Predicted effects of side-chain edits on a minibinder against a DUF309 protein

The target is a DUF309 domain-containing protein from Paracoccaceae.

Target sequence: MPPHAYVPGQTPRHDASLFAVLHGSVRPGMDAEALARTEAWRAGLHFLRAGYFWEAHEALEPVWMQIAPNSPARHLVQALIQAANAGLKLRMRRPCATLRLCDLAAAHLAGCGAGPVMGLDPADLEPVIAGFRHEAQTQLAQNAI

Starting binder sequence: GVSLEEFFKSPEELERFLERMYKGQEDIYEKFMEEKIKDLSPEEKEEVVRQLDRGVMRKMKEEIYNN

Co-folded model of the target and the binder:
């Protein structure tokens, strides 16, 4: 677990080497099932759940790069990355960006189809996105006052 | 080697294409494969797709730093 969640402008940057082991867990030629067993995938999901949004993005990048375009797995991983970006913007108190990123994550979820993808039910991300959307709307209401 | 830019009339056209890919418009990718790069070797197609993916990833990373 990294020592803190990185929030640009608020917390220190991590050492560039922090993610080398995670990135190295992803190898050329892995299919979606193999990718779902990597440390990068498992850490990326854990970071997202723990509110380590920048770190979730970093961990999931190599996973996304190994999946072909126009596949449910590619859509799912992009939805996870964009949900992480939305969470990050929420912590940065950027609610308009948060809402836009929530819309983008939802659009990619629609591309996942029904049923589990990489061991994850795409519908399980819906409450996460809805929660970020709600918090962003609260921030907008606060800014209007 | 082959360069992604060769298949677009301008940098602006490429950026619009990447934006549509980023937003998840699946038909645009299949149309590109069918109409622009179908005659390339498998190795050349892989390189073009790799460059396309780098462009989409760049847009995702830029979200960290954009307002």
């Amino acid at each position: 677990m990294p020592p803190h969640a990185y929030v640009p402008g608020q917390t220190p940057r991590h050492d560039a080497s922090l993610f080398a082991v995670l990135h190295g867990s992803v190898r050329p030629g892995m299919d979606a099932e193999a990718l779902a067993r990597t440390e990068a995938w498992r850490a990326g999901l854990h970071f997202l759940r723990a509110g380590y949004f920048w770190e979730a993005h970093e961990a999931l990048e190599p996973v996304w790069m190994q999946i072909a375009p126009n596949s449910p797995a590619r859509h799912l991983v992009q939805a996870l990355i964009q949900a992480a970006n939305a969470g990050l913007k929420l912590r940065m108190r950027r609610p308009c960006a948060t809402l836009r990123l929530c819309d983008l994550a939802a659009a990619h979820l629609a591309g996942c189809g029904a049923g589990p993808v990489m061991g994850l039910d795409p519908a399980d991300l819906e409450p996460v996105i809805a929660g970020f959307r709600h918090e962003a709307q609260t921030q907008l209401a606060q800014n209007a006052i | 080697g082959v360069s992604l830019e060769e298949f677009f009339k301008s940098p602006e056209e490429l950026e619009r294409f990447l934006e549509r890919m980023y937003k998840g418009q699946e038909d645009i990718y299949e149309k590109f494969m069918e109409e622009k790069i179908k005659d390339l070797s498998p190795e050349e197609k892989e390189e073009v797709v790799r460059q396309l993916d780098r462009g989409v990833m760049r847009k995702m990373k830029e979200e960290i730093y954009n307002n």

All structures and outcomes described here are computed predictions, and none has been verified by experiment.

The first design, D27K/V49L/D53Q, is seemingly a stronger binder than the starting sequence when modelled with the target. In the binder's third helix, Q53 lies against target W64 and M65 as the aspartate did, but exchanges a salt bridge to target R74 for hydrogen bonds to R74 and the backbones of M65 and I67. An amide can both donate and accept hydrogen bonds, which may suit this site. Binder L49 keeps the contact with target P69, and K27 only grazes target N70. No single edit can be credited, and all three are carried forward as the reference, the best design so far.

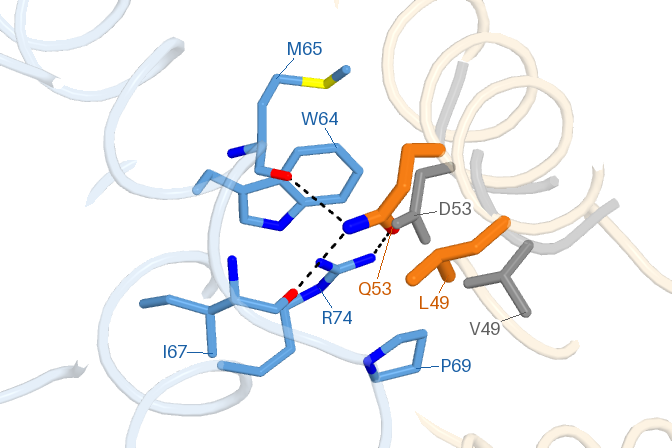
D53Q and V49L beside target W64, M65, I67, P69 and R74, with old side chains gray, new ones orange and target residues blue. Dashes in these pictures mark polar contacts in a single prediction; the text counts only contacts that most of the models share.

For Q53M/M60L/I64Q, the predicted result is a large loss of binding relative to the reference. All three edits lie in the third helix. Methionine at 53 still packs against the target but gives up the glutamine's hydrogen bonds, and leucine at 60 retains target W64 and Q78 while losing Q82. Glutamine at 64 leaves target N85, L88 and K89 for hydrogen bonds with W54 and E58, which apparently do not make up for the combined losses.

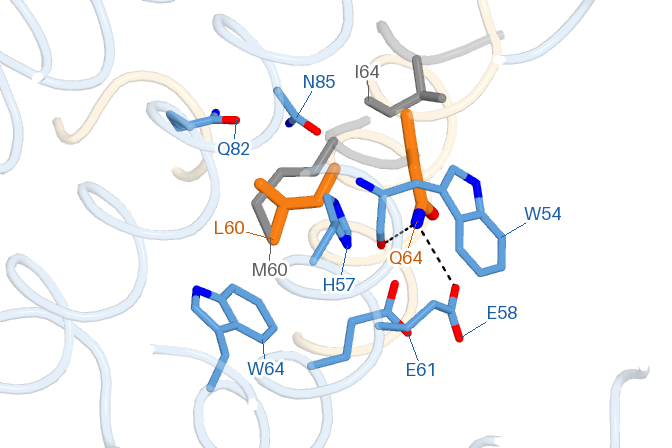
I64Q and M60L with target W54, H57, E58, E61, W64, Q82 and N85.

If Y22R/R54K/E63P is tested, it should come out far behind the reference. The binder adopts a different pose. In its first helix, Y22 lay against target L104 and bonded through its backbone to Q78 and H108, whereas arginine finds no stable partner. Binder K54 gains a salt bridge to target E61, but P63 loses the glutamate's salt bridge to target R100 and sits by P8 and R94 instead. Proline tends to disrupt helices, which may contribute to the shift.

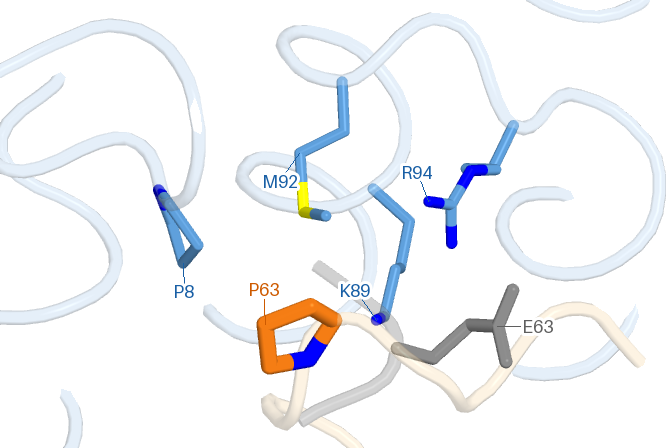
E63P with target P8, K89, M92 and R94, the old binder laid onto the new pose.

Following M21R/Q53L/I64V, the binder is expected to bind much more weakly. The model cannot place it reliably, so only the old contacts offer clues. The edits put a charge where binder M21 met target P69, remove the hydrogen-bonding amide at 53, and shorten the side chain that rested on target H57, N85 and L88.

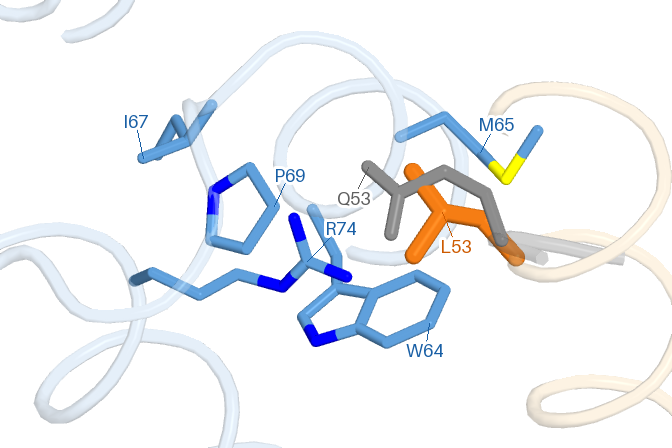
Q53L with target W64, M65, I67, P69 and R74.

In silico, E26T/L49W/I64A should sharply lower affinity, and again no dependable complex emerges. In the reference, E26 of the binder's second helix lies along target P69, N70 and H75 and forms a salt bridge with R74. Threonine lacks that reach and charge, tryptophan adds considerable bulk beside target P69, and alanine removes most of the nonpolar surface at 64. Any of these could be responsible.

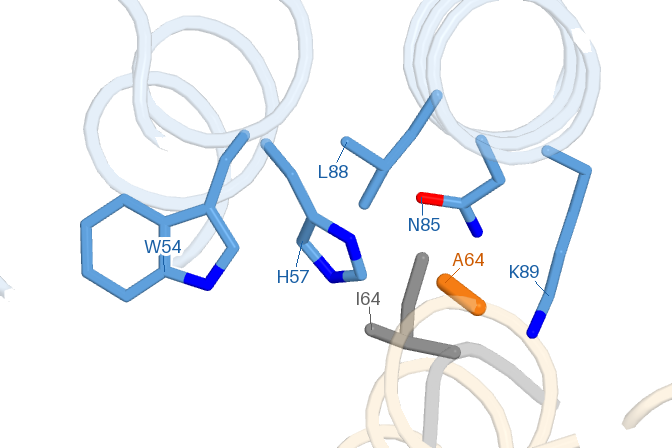
I64A with target W54, H57, N85, L88 and K89.

The E26D design, modelled with the target, appears to be a weaker binder than the reference. Aspartate still touches target N70 and forms a hydrogen bond with H75, but loses the R74 salt bridge, the packing against P69 and the bond to the N70 backbone. Because the charge is unchanged and the edit stands alone, the likely cause is a side chain one methylene too short.

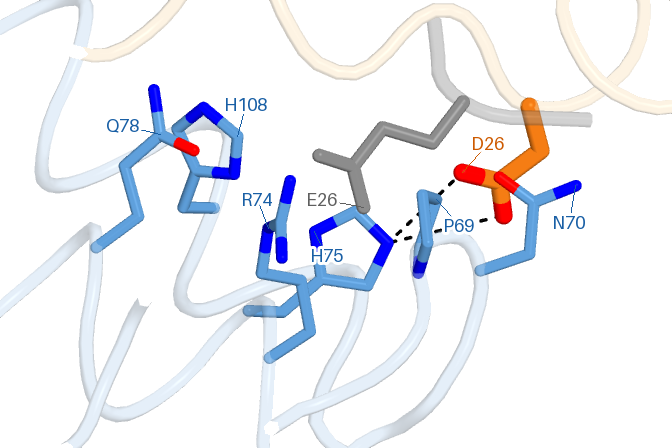
E26D with target P69, N70, R74, H75, Q78 and H108.

Binding of Q25D/E26Y/M57F is computed to fall short of the reference. Binder position 25, in a loop, has no lasting contact before or after. Tyrosine at 26 covers target P69, N70, R74 and H75 without the glutamate's polar bonds, and phenylalanine at 57 adds target H57 and M65 to the methionine's E61 and W64. Meanwhile binder N67 loses its backbone bonds to target K89 and R94. Broader packing seems not to replace these polar interactions.

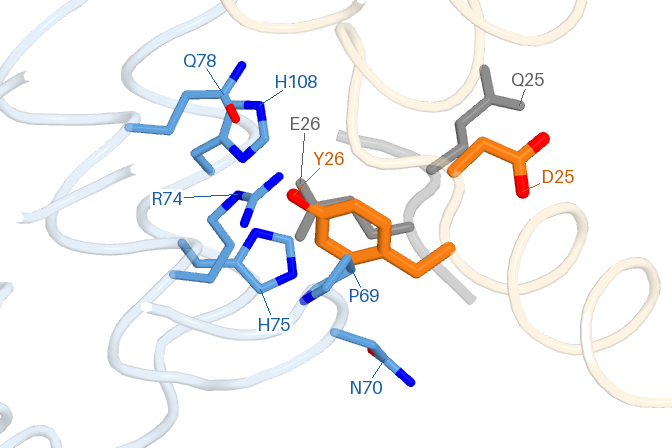
E26Y and Q25D with target P69, N70, R74, H75, Q78 and H108.

E30K/M57I/N67D should likewise come out behind the reference. In the second helix, lysine at 30 scarcely reaches target N70, to which the glutamate was hydrogen-bonded. Isoleucine at 57 adds contact with target M65, although binder Q53 loses its bond to that residue's backbone. At the binder's C-terminus, D67 trades backbone bonds to target K89 and R94 for a salt bridge with R94. The lost hydrogen bonds may outweigh the additions.

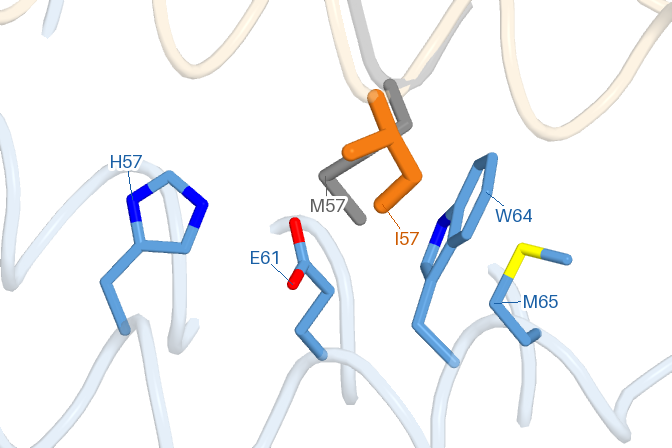
M57I with target H57, E61, W64 and M65.

With Y29D/E30D/I64L, the binder is predicted to bind more weakly. Binder Y29 rested on target P69 and E30 on N70, and neither short aspartate holds on to this loop. Binder M21 and E26 also come away from P69. Leucine at 64, though the same size as isoleucine, lies against target W54 and H57 and leaves N85, L88 and K89. Changes at either end of the interface could explain the result.

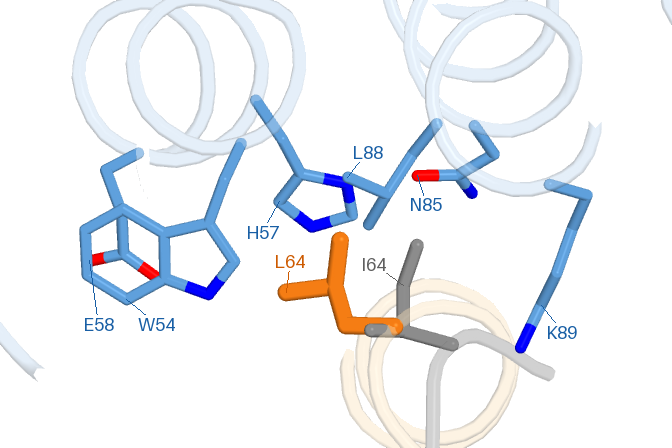
I64L with target W54, H57, E58, N85, L88 and K89.

In silico, Q53A/M57R/I64Y should reduce affinity greatly. No trustworthy placement is found, so the explanation is conjectural. Alanine cannot make the side-chain hydrogen bonds of binder Q53, arginine brings a charge to where M57 lay on target W64 and E61, and tyrosine may be too large for the space between target H57, N85 and L88.

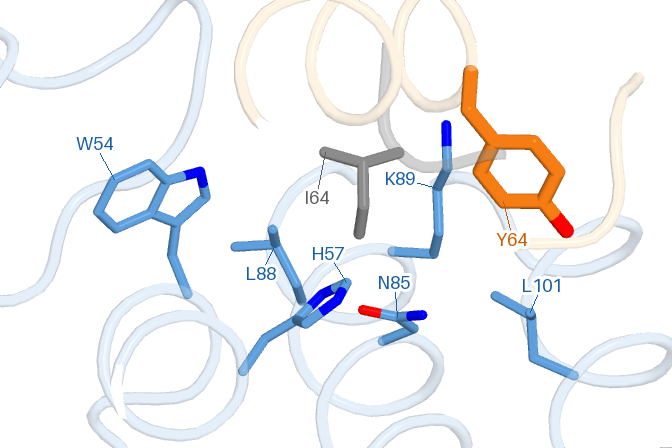
I64Y with target W54, H57, N85, L88, K89 and L101.

Modelled in the complex, the Y22N design is seemingly a stronger binder. Asparagine gives up the tyrosine's packing against target L104, but preserves the backbone bonds to Q78 and H108 and adds a side-chain hydrogen bond to Q78. A compact amide may fit this polar patch better than a large ring. Farther away, binder N67 gains a hydrogen bond to target R100, while binder Y65 loses one to W54. The edit is retained, and this design becomes the reference.

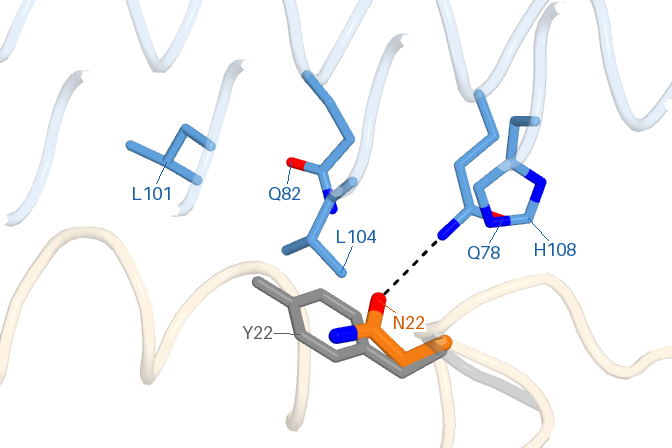
Y22N with target Q78, Q82, L101, L104 and H108.

For G24F/L52F/M60A, the computed result is a large loss against the new reference, with no reliable binding arrangement. Binder G24 bonded through its backbone to target H108, from a loop that may need glycine's flexibility. Phenylalanine at 52 enlarges a residue that only brushed target P69, and alanine at 60 removes a side chain that spanned target W64, Q78 and Q82. Their effects cannot be separated here.

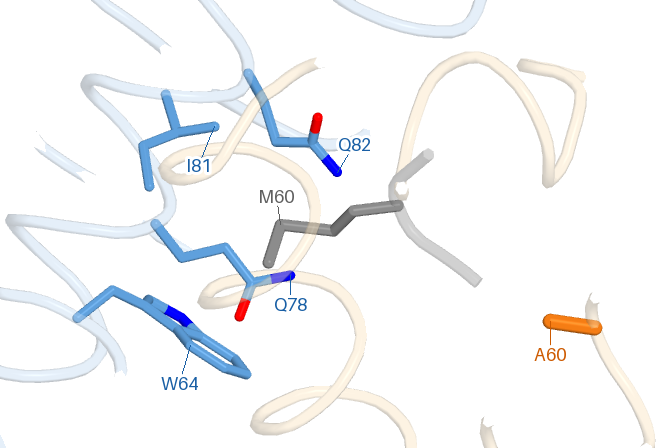
M60A with target W64, Q78, I81 and Q82, the variant laid onto the earlier design's pose.

If Q53R is tested, it should finish far behind the reference. Arginine keeps its packing and hydrogen bond with target M65 but loses the interactions with W64, I67 and R74. It also places a positive charge close to target R74, whose salt bridge with binder E26 disappears. Repulsion is a plausible cause, and would let one edit disturb the contacts of two binder helices.

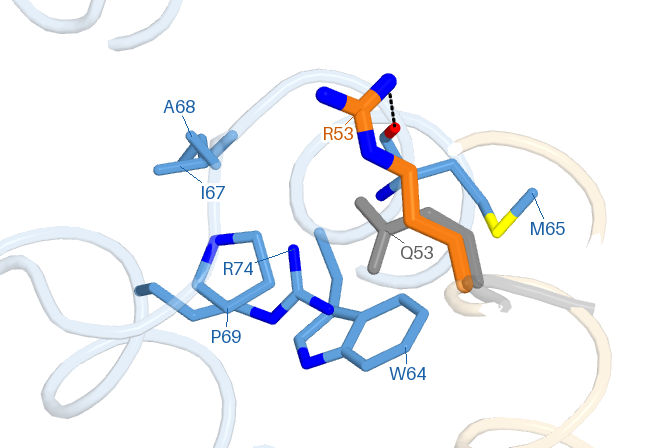
Q53R with target W64, M65, I67, A68, P69 and R74.

Following E26D, now made alongside N22, the binder is expected to bind more weakly than the reference. As before, aspartate reaches target N70 and H75 but no longer engages P69 or R74, and binder E30 also loses its packing against N70. The same outcome in two backgrounds supports the inference that length matters at 26.

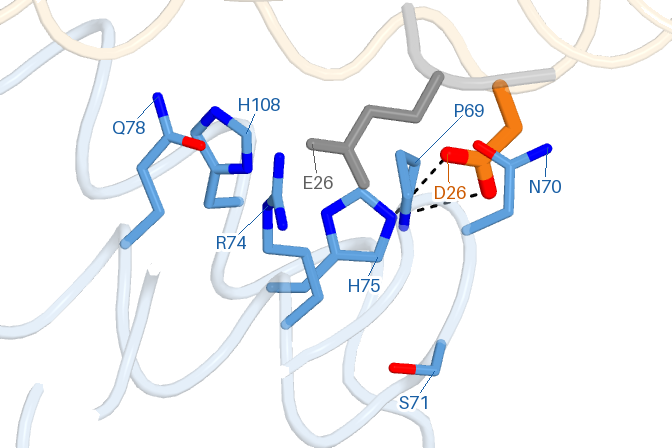
E26D with target P69, N70, S71, R74, H75, Q78 and H108.

In silico, M60Y should lower affinity substantially. The model fails to settle on a credible complex after this one edit. Methionine is slender and flexible, and in the reference it fits among target W64, Q78 and Q82, where a rigid aromatic ring probably cannot be accommodated.

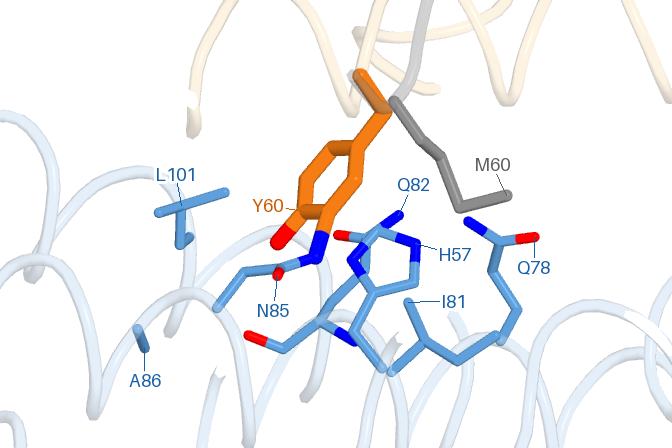
M60Y with target H57, Q78, I81, Q82, N85, A86 and L101.

The modelled E26D/Y29H/E63Q design appears to be a weaker binder. Histidine at 29 keeps target P69 and adds N70, while glutamine at 63 moves from target L104 to L101 and forms hydrogen bonds with Q82 and K89. Aspartate at 26 again misses target R74, and binder G24 loses its bond to H108. Since E26D alone is unfavorable, the value of the other two edits remains uncertain.

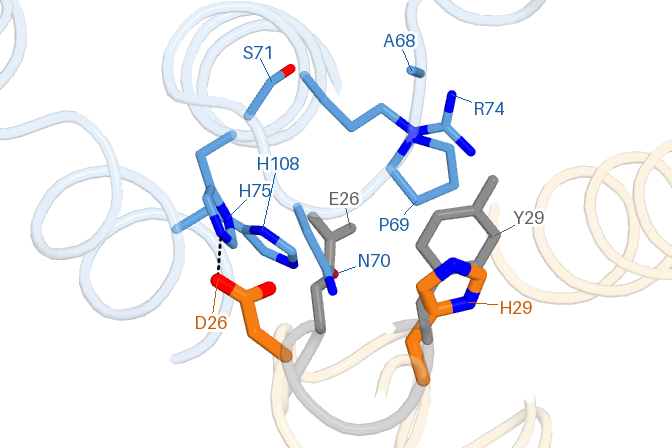
E26D and Y29H with target A68, P69, N70, S71, R74, H75 and H108.

When M60A is examined alone, the prediction is a large loss of binding relative to the reference. Alanine no longer reaches target W64 and makes only marginal contact with Q78, Q82 and N85, probably leaving a gap in the interface. Together with M60Y, this suggests that the site needs filling by a side chain of closely matched size and shape.

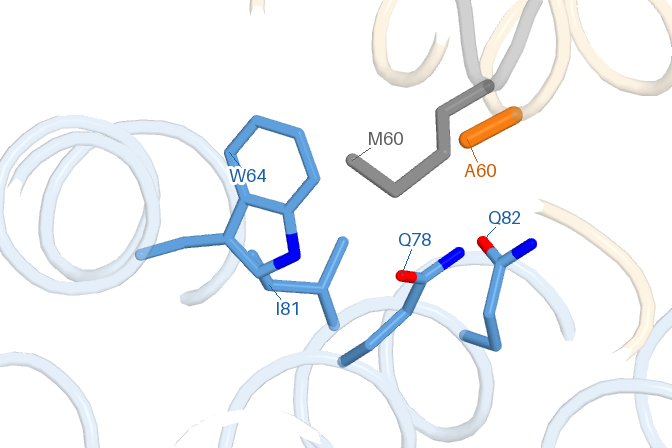
M60A with target W64, Q78, I81 and Q82.

N22L/G24N/E26S should come out far behind the reference. Leucine at 22 keeps its backbone bond to target H108 but loses the bonds to Q78, and asparagine at 24 loses the glycine's bond to H108. Serine at 26 retains only a bond from its backbone to target N70. The edits thus strip polar contacts from around the turn between the binder's first two helices, which probably accounts for the decline.

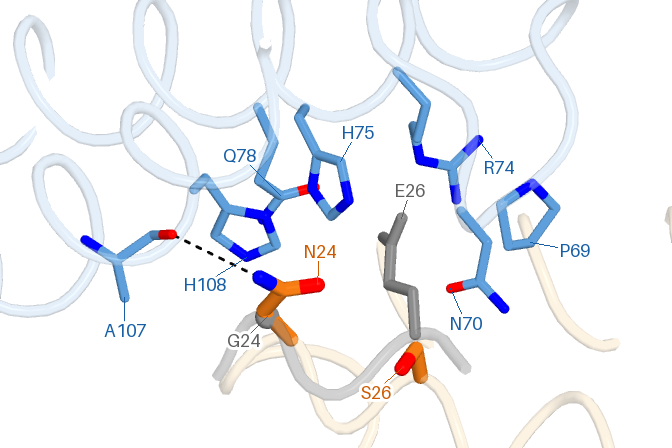
E26S and G24N with target P69, N70, R74, H75, Q78, A107 and H108.

The best design overall is Y22N/D27K/V49L/D53Q. It has a confidently modelled interface and is predicted to bind far better than the starting sequence.

Final binder sequence: GVSLEEFFKSPEELERFLERMNKGQEKIYEKFMEEKIKDLSPEEKEEVLRQLQRGVMRKMKEEIYNN

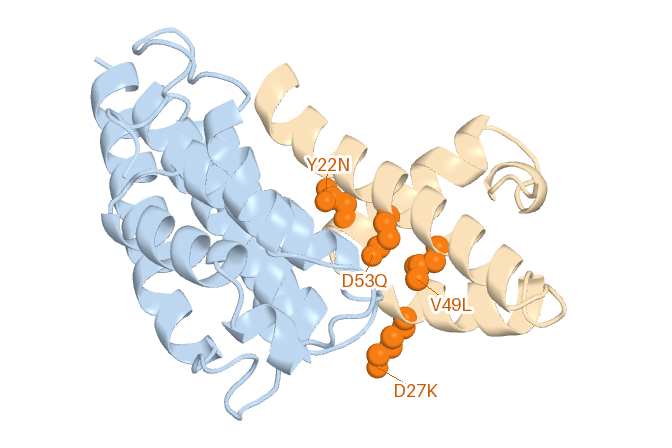
The whole final complex, with the target pale blue, the binder pale orange and side chains that differ from the start as orange spheres.

The predictions favor a binder that combines fitted nonpolar packing with polar side chains of the right reach. Single edits give the clearest guidance. At binder position 60, flexible methionine is preferred against target W64, Q78 and Q82. Position 26 favors glutamate, long enough to pair with target R74, and position 53 favors glutamine, which bonds to R74 and the nearby target backbone. At 22, a small amide directed at target Q78 is preferred to tyrosine.

Evidence from combined edits is less direct. It supports keeping binder M57 against target W64, I64 near target N85, G24 beside target H108, and N67 near target K89, R94 and R100, with binder M21, Y29, L49 and E30 around target P69 and N70. The predictions argue against a positive charge beside target R74, a shorter side chain at 26, and either a very small or an aromatic residue at 60. They also suggest caution with replacing I64, putting proline in the third helix, or adding bulk at the expense of existing hydrogen bonds.